# An antibody Fv against an archaeal winged helix protein

The surface covered by this antibody is a mosaic of three kinds of chemistry: a helical region that displays aromatic and polar side chains, an arginine-rich stretch near the N terminus, and a largely hydrophobic patch on a helix toward the C terminus. It belongs to an ArnR1-like winged helix-turn-helix domain-containing protein from an unclassified member of Candidatus Bathyarchaeota.

Target sequence: MRPRRRSRLEILYLILKSCEKGASKTQITYDARINFRISMQYLNLLEERNLVQTQQVGDRSIYKLTEKGSLLLHHLEEAVKLLQADGIPLPGGASTEG

Starting Fv: VH: EVQLVQSGAEVKKPGESLKISCKGSGYTFTKYWIGWVRQMPGKGLEWMGIIYPDDGVTRYSPSFQGQVTISADKSITTAYLQWSSLKASDTAMYYCARAEDESDPATLGLWGQGTLVTVSS VL: DIVMTQTPLSSPVTLGQPASISCRSSQSHLLINFYYYLSWLQQRPGQPPRLLIYEGSNRASGVPDRFSGSGAGTDFTLKISRVEAEDVGVYYCMQTLKGPFTFGGGTKVEIK

Co-folded model of the target and the binder:
Amino acid sequence: MRPRRRSRLEILYLILKSCEKGASKTQITYDARINFRISMQYLNLLEERNLVQTQQVGDRSIYKLTEKGSLLLHHLEEAVKLLQADGIPLPGGASTEG
Amino acid sequence: EVQLVQSGAEVKKPGESLKISCKGSGYTFTKYWIGWVRQMPGKGLEWMGIIYPDDGVTRYSPSFQGQVTISADKSITTAYLQWSSLKASDTAMYYCARAEDESDPATLGLWGQGTLVTVSS
Amino acid sequence: DIVMTQTPLSSPVTLGQPASISCRSSQSHLLINFYYYLSWLQQRPGQPPRLLIYEGSNRASGVPDRFSGSGAGTDFTLKISRVEAEDVGVYYCMQTLKGPFTFGGGTKVEIK
Repeated sequence: MRPRRRSRLEILYLILKSCEKGASKTQITYDARINFRISMQYLNLLEERNLVQTQQVGDRSIYKLTEKGSLLLHHLEEAVKLLQADGIPLPGGASTEG
Repeated sequence: EVQLVQSGAEVKKPGESLKISCKGSGYTFTKYWIGWVRQMPGKGLEWMGIIYPDDGVTRYSPSFQGQVTISADKSITTAYLQWSSLKASDTAMYYCARAEDESDPATLGLWGQGTLVTVSS
Repeated sequence: DIVMTQTPLSSPVTLGQPASISCRSSQSHLLINFYYYLSWLQQRPGQPPRLLIYEGSNRASGVPDRFSGSGAGTDFTLKISRVEAEDVGVYYCMQTLKGPFTFGGGTKVEIK
């Protein structure tokens, strides 16, 4: 497992975005640039919080946003738009050099 | 030894179909993403798309969406890149590459030797 | 698509001297630290690409410590502290922040 260098909010946003039109765990893993262990951790949490729901399609589980999940994604997108439209630089993490 | 071995060079005419292969060995094939990268003669690298062999999920670069098909046969640990109708502009070196880590699509750590495809009119 | 712009296009270097290769992204994101989605590849003449640096600054297995990656914001650098003859080739940055993944245009390192 890679060391965590990304905020939990970054990962959450990407997962929610991937689920917008329905996505399998594998698609979410690719779309959010994470691994399967991390994707399952977040998907279990999001399901527990009623932010995503699953639907079986054949032998795969498809994750979709609930109404609550769609609302969360909308608010995240609006916040990003406001910050970028104002030209405010994104807060960066510390750079790591090898 | 962990490796990706690609099929041999191809010389084709425009309009012909082609399917090139990338065989993985020495590791659990189904647990690693496989990507395809094009390098046109004298040019840089272009990411074409990626597949997760366990379930066949693919993602394509928009430039290649509908132009090629990426597939895998996990029973023989082989990924494929396929054209239904080649163009002269498809002349290039094609590489397959495996993700460095299991289940992580982001880092292309293991590379095949390349397959030169020449399409001459 | 995220455009990665590399400079210089060619870097002739005297053996034993340093080389520095720059890569700039066309995009940044509020929620995402781009640095951790950047890789560097080396392509020696006639060979397939080889992973050098991943997640910004981590050296891949077997990569000598004369190679180092750094960066902040949308600007990233690969440094070779002392160029050796075997370092001749083309170097690419690659972003995996957002699909489609994209490469920089390449920087040719050559001995002058």

Every structure and outcome described here is computed, and none is measured. Antibody residues are labelled VH or VL and numbered sequentially along each chain; residues without a chain label belong to the target. Each variant is compared with the parent sequence, meaning the best design up to that point.

## 1. Leucine in place of VL Arg59

Leucine in place of VL Arg59 is predicted to be neutral, and the parent sequence stands. Neither side chain maintains contact with the target from this position in CDR-L2. The pose shifts, bringing VL Tyr36 against Arg4 and letting the backbone of VL Leu97 hydrogen bond to Arg33, but with no net benefit.

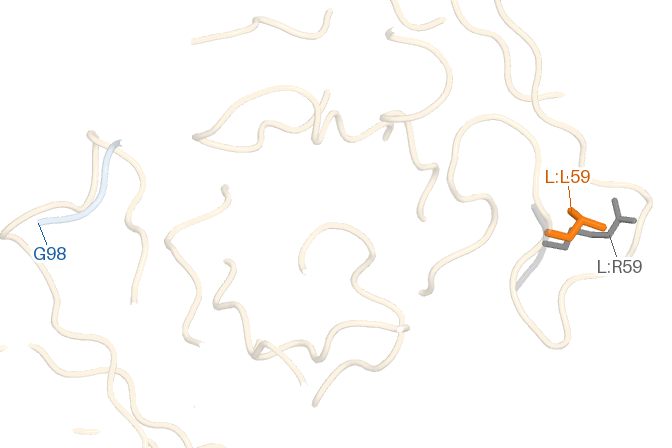
Leucine (new side chain, orange) in place of VL Arg59 (old side chain, gray), with target Gly98 in blue. Here and below, any dashes link polar atoms that lie close in one sampled model; some don't hold up in repeat predictions, and the text doesn't count them.

## 2. Asparagine in place of VL Arg59

With asparagine in place of VL Arg59, predicted affinity is essentially unchanged, and the replacement is not kept. Asparagine also forms no lasting contact, although an altered pose sets VL Tyr36 against Pro3. Charged, aliphatic and amide side chains perform alike here, which suggests that the position contributes little.

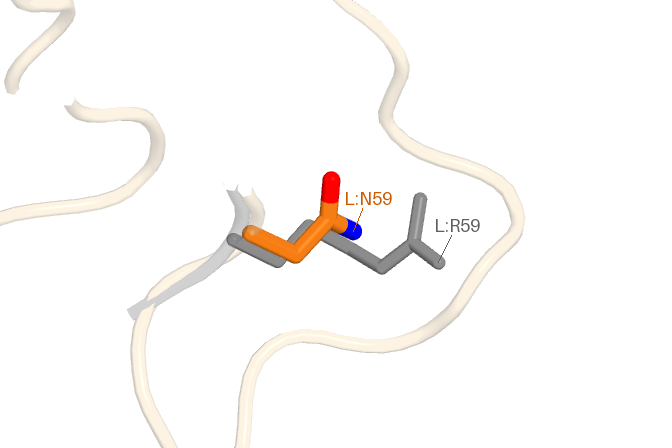
Asparagine in place of VL Arg59, with the old binder overlaid on the new pose and no target residue near enough to draw.

## 3. Arginine in place of VL Leu31 and glutamine in place of VL Tyr36

Arginine in place of VL Leu31, together with glutamine in place of VL Tyr36, is predicted to be neutral and is not adopted. Both lie in CDR-L1. The arginine trades the leucine's packing against Tyr13 and Val80 for a salt bridge to Glu10. The glutamine gives up the tyrosine's contact with Arg5 and its hydrogen bond to the Ala94 backbone. As the Fv moves, VL Asn33 engages Arg5, while VH Trp47 leaves Tyr30 and VL Ile32 leaves Leu14. The polar gains may roughly offset these losses.

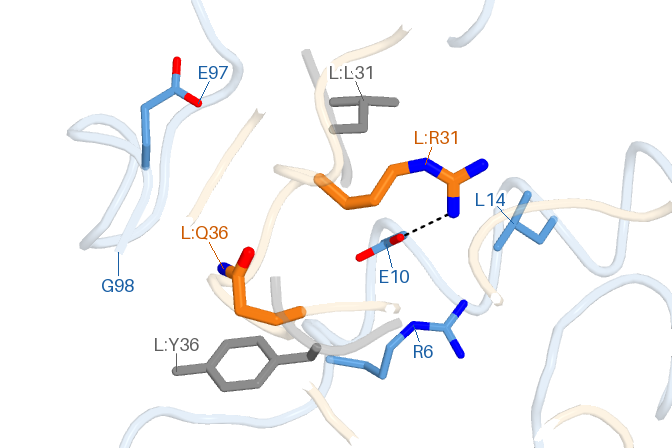
Arginine in place of VL Leu31 and glutamine in place of VL Tyr36, with the old binder overlaid on the new pose near target Arg6, Glu10 and Leu14.

## 4. Isoleucine in place of VL Leu30 and glycine in place of VL Tyr36

Isoleucine in place of VL Leu30, combined with glycine in place of VL Tyr36, is predicted to strengthen binding, and this variant becomes the parent sequence. The leucine lies against Val80 and Leu90; in the shifted pose, isoleucine meets Leu83, Gln84 and Leu90. Glycine only grazes Arg5 and lacks the hydrogen bond to Ala94, but VH Asp104 now forms a salt bridge with Arg5. Removing the bulky ring may free that arginine for a charged partner, though neither replacement can be credited alone.

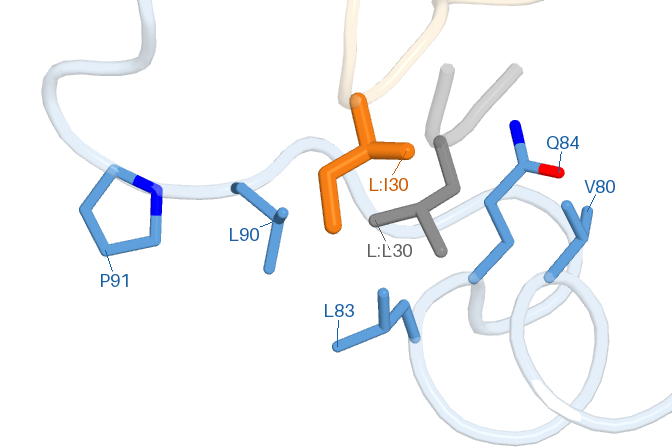
Isoleucine in place of VL Leu30, among target Val80, Leu83, Gln84 and Leu90.

## 5. Aspartate in place of VH Tyr52 and serine in place of VH Asp55

With aspartate in place of VH Tyr52 and serine in place of VH Asp55, predicted affinity falls sharply, and the pair is discarded. In the parent's CDR-H2, the tyrosine rests against Thr26 and Phe36, and VH Asp55 hydrogen bonds to Thr26. The variant cannot be placed reliably on the target, so its contacts are unknown. Exchanging a ring for a charge beside Phe36 is plausibly costly, but the serine may share responsibility.

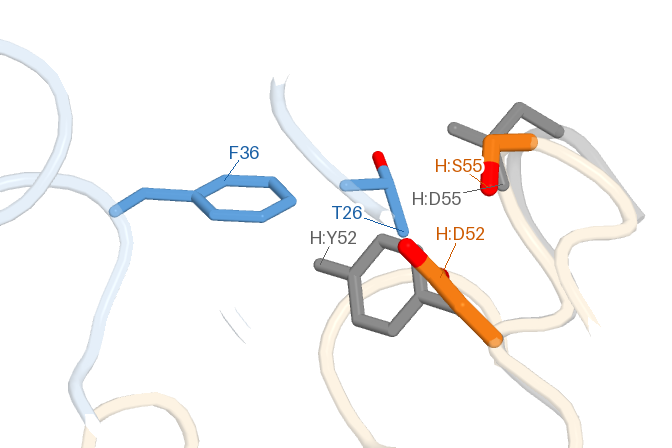
Aspartate in place of VH Tyr52 and serine in place of VH Asp55, overlaid on the earlier pose beside target Thr26 and Phe36.

## 6. Threonine in place of VL His29 and tyrosine in place of VL Asn33

Threonine in place of VL His29, paired with tyrosine in place of VL Asn33, is computed to be strongly unfavorable, so the parent sequence remains. The original CDR-L1 residues make only glancing contacts, histidine with Gln84 and asparagine with Arg4 and Arg5. These do not explain so large an effect, and the variant yields no dependable model of the complex.

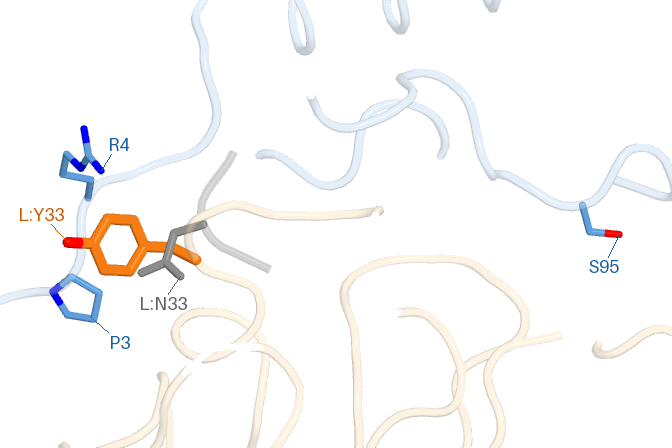
Tyrosine in place of VL Asn33, near target Pro3, Arg4 and Ser95.

## 7. Phenylalanine in place of VH Tyr52

Phenylalanine in place of VH Tyr52 gives a better predicted binder and is carried forward. Both rings lie against Thr26 and Phe36, so the contacts alone do not account for the gain. One possibility is that the tyrosine hydroxyl sheds water at the interface without a compensating hydrogen bond, a cost that phenylalanine avoids.

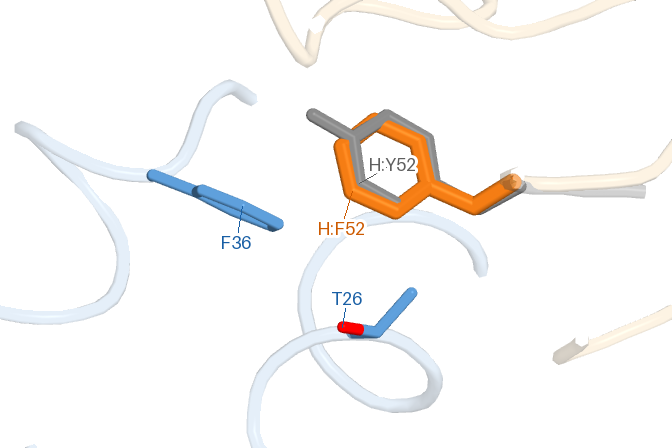
Phenylalanine in place of VH Tyr52, with target Thr26 and Phe36.

## 8. Serine in place of VH Asp104

Serine in place of VH Asp104 leaves predicted affinity about level and is not retained. This CDR-H3 position exchanges its salt bridge with Arg5 for a hydrogen bond to the Ile34 backbone. Elsewhere, VH Pro105 meets Arg33, and VL His29 settles against Tyr13 and Val80. The salt bridge thus appears dispensable, at least when other contacts form.

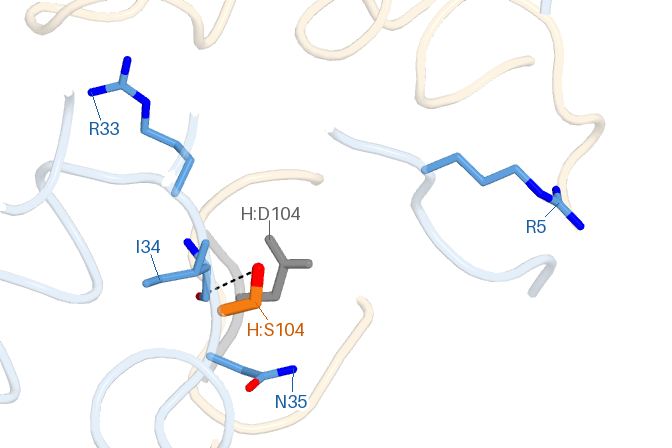
Serine in place of VH Asp104, with target Arg5, Arg33, Ile34 and Asn35.

## 9. Histidine in place of VH Trp33

Histidine in place of VH Trp33 is predicted to weaken binding severely, and the tryptophan stays. Its broad indole ring, in CDR-H1, lies against Thr26 and Tyr30. Histidine is smaller and more polar and probably cannot supply the same packing, although the variant's pose is too uncertain to confirm this.

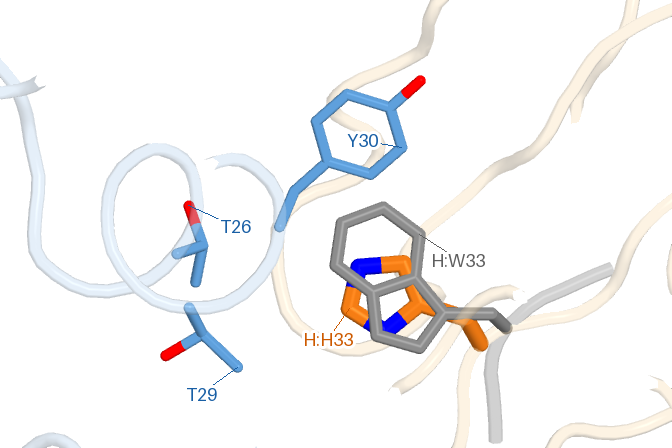
Histidine in place of VH Trp33, beside target Thr26, Thr29 and Tyr30.

## 10. Aspartate in place of VH Ser103

Aspartate in place of VH Ser103 is predicted to be highly deleterious and is rejected. The CDR-H3 serine touches Phe36 and hydrogen bonds to its backbone. Aspartate contacts Asn35 and Phe36 without that bond. The Fv also shifts, breaking the salt bridges from VH Asp104 to Arg5 and from VL Glu55 to Arg2 and Arg5. New contacts from VL His29 to Tyr13 and Val80 evidently do not compensate. A small, uncharged side chain here may help seat the wider interface.

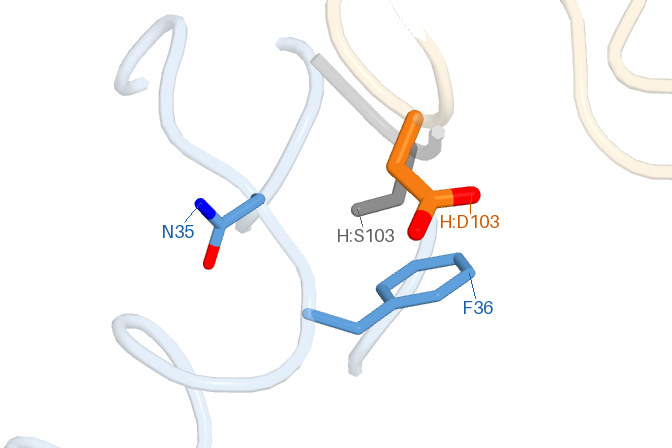
Aspartate in place of VH Ser103, next to target Asn35 and Phe36.

## 11. Aspartate in place of VL Leu97

With aspartate in place of VL Leu97, predicted affinity rises, giving a new parent sequence. This CDR-L3 residue keeps its backbone hydrogen bond to Arg6 and adds a salt bridge to the same arginine. VL Tyr37 also gains a hydrogen bond to the Arg33 backbone. The new carboxylate lies near the like charge of Glu10, but the attractions appear to outweigh that repulsion.

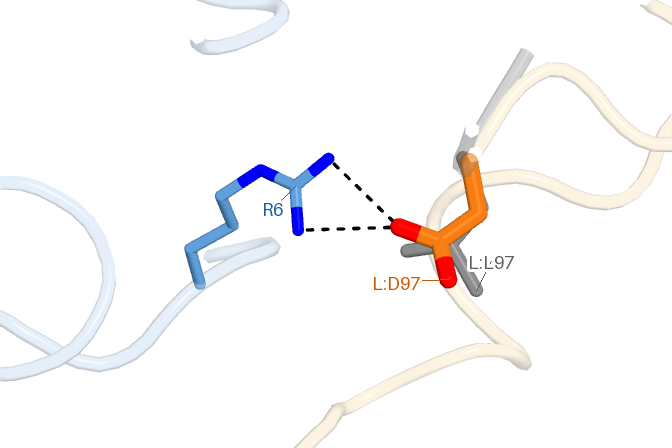
Aspartate in place of VL Leu97, with target Arg6.

## 12. Serine in place of VH Ala106

Serine in place of VH Ala106 is predicted to be neutral, leaving the parent sequence unchanged. In CDR-H3, alanine merely brushes Arg5, and serine makes similarly faint contact with Arg33. Added packing of VH Trp47 against Tyr30 and VL Ile32 against Arg6 brings no clear advantage. Either small residue seems acceptable.

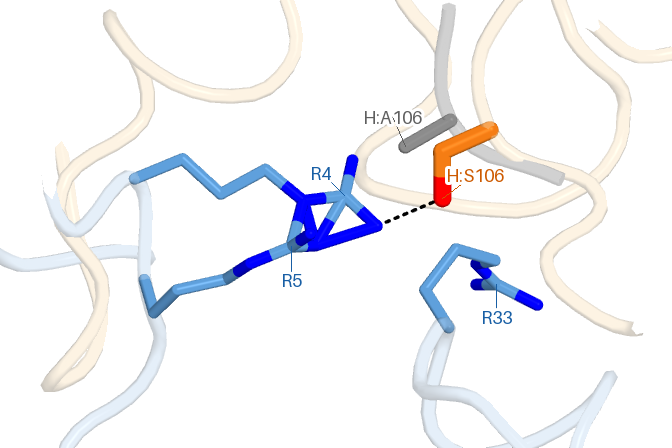
Serine in place of VH Ala106, near target Arg4, Arg5 and Arg33.

## 13. Glutamate in place of both VH Asp101 and VL Phe101

Glutamate in place of both VH Asp101 and VL Phe101 is computed to be favorable, and both replacements enter the parent sequence. In CDR-H3, the aspartate's salt bridge to Arg2 disappears, and VH Glu101 finds no stable partner. In CDR-L3, where phenylalanine lies against Tyr30 and Arg33, VL Glu101 keeps the Tyr30 packing, hydrogen bonds to that tyrosine and forms a salt bridge with Arg33. The adjusted pose also brings VH Trp47 against Tyr30. A carboxylate is chemically well matched to a tyrosine and an arginine, but the contributions of the two replacements cannot be separated.

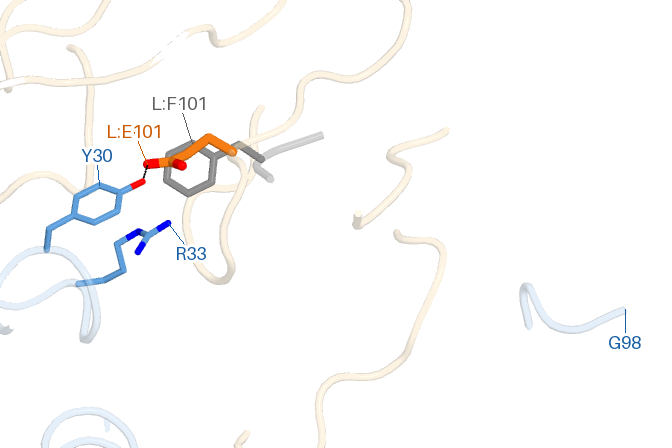
Glutamate in place of VL Phe101, with target Tyr30, Arg33 and Gly98.

## 14. Serine in place of both VL Asn33 and VL Tyr37

The variant with serine in place of both VL Asn33 and VL Tyr37 is a poorer predicted binder and is set aside. In the parent's CDR-L1, the asparagine now lies along Arg5 and Arg6 and hydrogen bonds to the Arg5 backbone. The tyrosine packs against Arg6 and Arg33, hydrogen bonding to the former and to the backbone of the latter. In the variant's altered pose, VL Ser33 bonds to Glu10 instead, and VL Ser37 scarcely reaches Arg5. VL Tyr35 picks up Arg6, but VH Pro105 loses Arg33 and VL Leu31 loses Glu10. The serines are probably too short to engage this arginine cluster as fully.

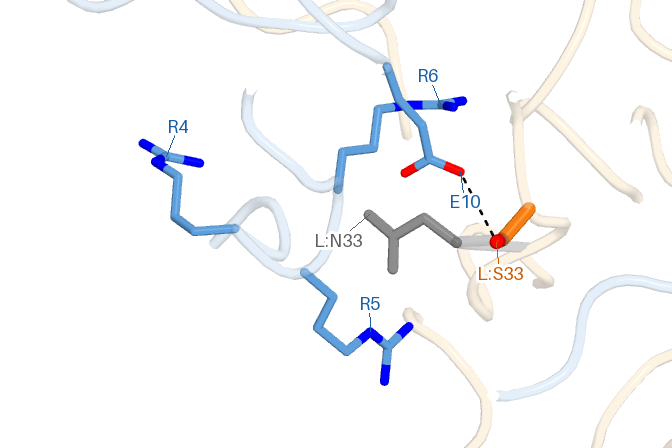
Serine in place of VL Asn33, among target Arg4, Arg5, Arg6 and Glu10.

## 15. Leucine in place of both VL Ile30 and VL Asp97

Leucine in place of both VL Ile30 and VL Asp97, restoring the starting residues, is predicted to weaken binding and is not kept. The pose shifts, and VL Leu30 contacts Leu83 and Gln84, whereas isoleucine contacts Val80 and Leu83. VL Leu97 loses the salt bridge and backbone hydrogen bond to Arg6 and only skims Arg33. The decline agrees with the predicted benefit of aspartate alone in variant 11, while the effect at VL position 30 remains unresolved.

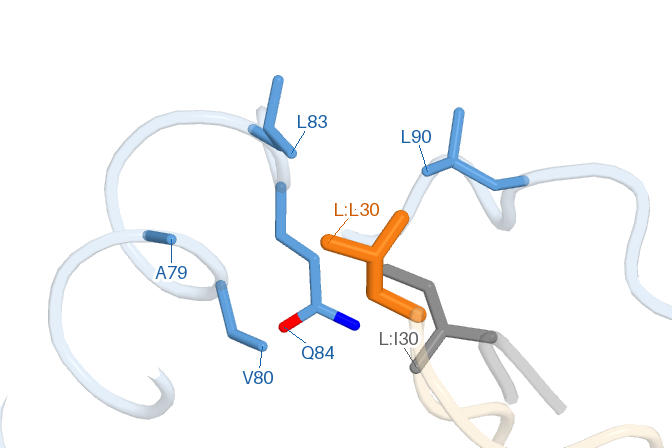
Leucine in place of VL Ile30, with target Val80, Leu83, Gln84 and Leu90.

## 16. Tyrosine in place of VH Val57

Tyrosine in place of VH Val57 makes little difference to predicted affinity, so valine remains in CDR-H2. The ring preserves contact with Thr26 and Gln27 and extends to Tyr30, while VL Glu55 gains packing against Arg5. However, VH Arg59 no longer packs against Gln27, nor VL Asn33 against Arg5. The extra bulk seems to redistribute contacts without improving the fit.

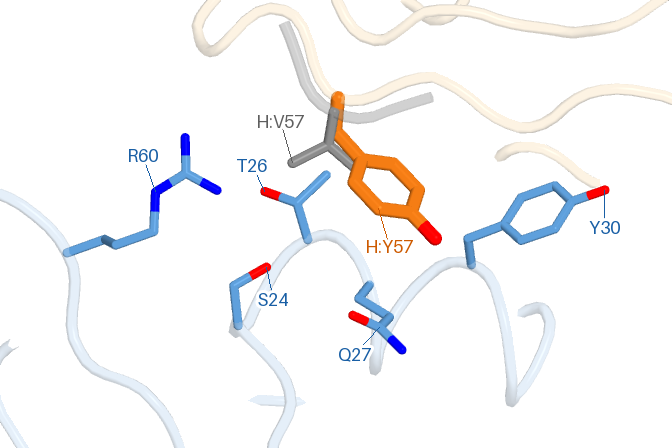
Tyrosine in place of VH Val57, beside target Thr26, Gln27 and Tyr30.

## The resulting design and the preferences of the target

The best design is variant 13, a far better predicted binder than the starting Fv, with a confidently modelled interface. It carries the replacements VH Phe52 and VH Glu101, together with VL Ile30, VL Gly36, VL Asp97 and VL Glu101.

Final Fv: VH: EVQLVQSGAEVKKPGESLKISCKGSGYTFTKYWIGWVRQMPGKGLEWMGIIFPDDGVTRYSPSFQGQVTISADKSITTAYLQWSSLKASDTAMYYCARAEEESDPATLGLWGQGTLVTVSS VL: DIVMTQTPLSSPVTLGQPASISCRSSQSHILINFYGYLSWLQQRPGQPPRLLIYEGSNRASGVPDRFSGSGAGTDFTLKISRVEAEDVGVYYCMQTDKGPETFGGGTKVEIK

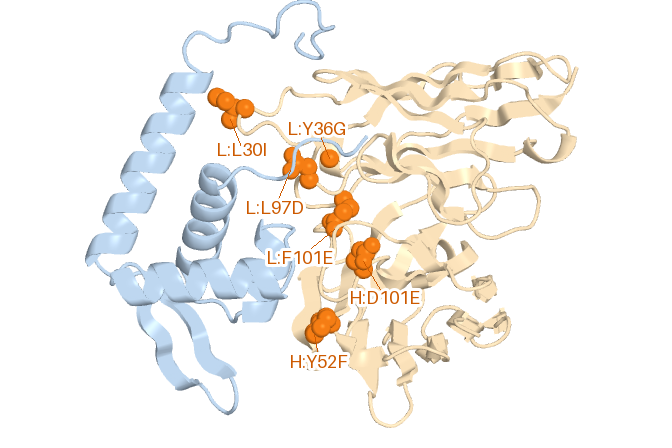
The whole final complex, with the target in pale blue, the binder in pale orange and side chains that differ from the start as orange spheres.

Over Thr26, Tyr30 and Phe36, the predictions favor aromatic packing, with tryptophan at VH 33 and phenylalanine at VH 52, alongside a serine at VH 103 that bonds to the target backbone. VH Asp55 supports this region by hydrogen bonding to Thr26, and VH Arg59 by pairing with Asp31. Around Arg6 and Arg33, they favor a well-placed carboxylate at VL 97 and, on less direct evidence, another at VL 101, with VL Asn33 and VL Tyr37 retained. Aliphatic residues at VL 30 and VL 31 cover the patch around Val80, although neither is shown to be essential.

The predictions argue against histidine at VH 33, against acidic replacements beside Phe36, and against shortening VL Asn33 and VL Tyr37 together. Threonine at VL 29 combined with tyrosine at VL 33 is also disfavored, while the replacements tried at VL 59, VH 57, VH 104 and VH 106 change little. Overall, this target is predicted to prefer hydrophobic rings over its aromatic surface and negative charge where it can pair directly with an arginine.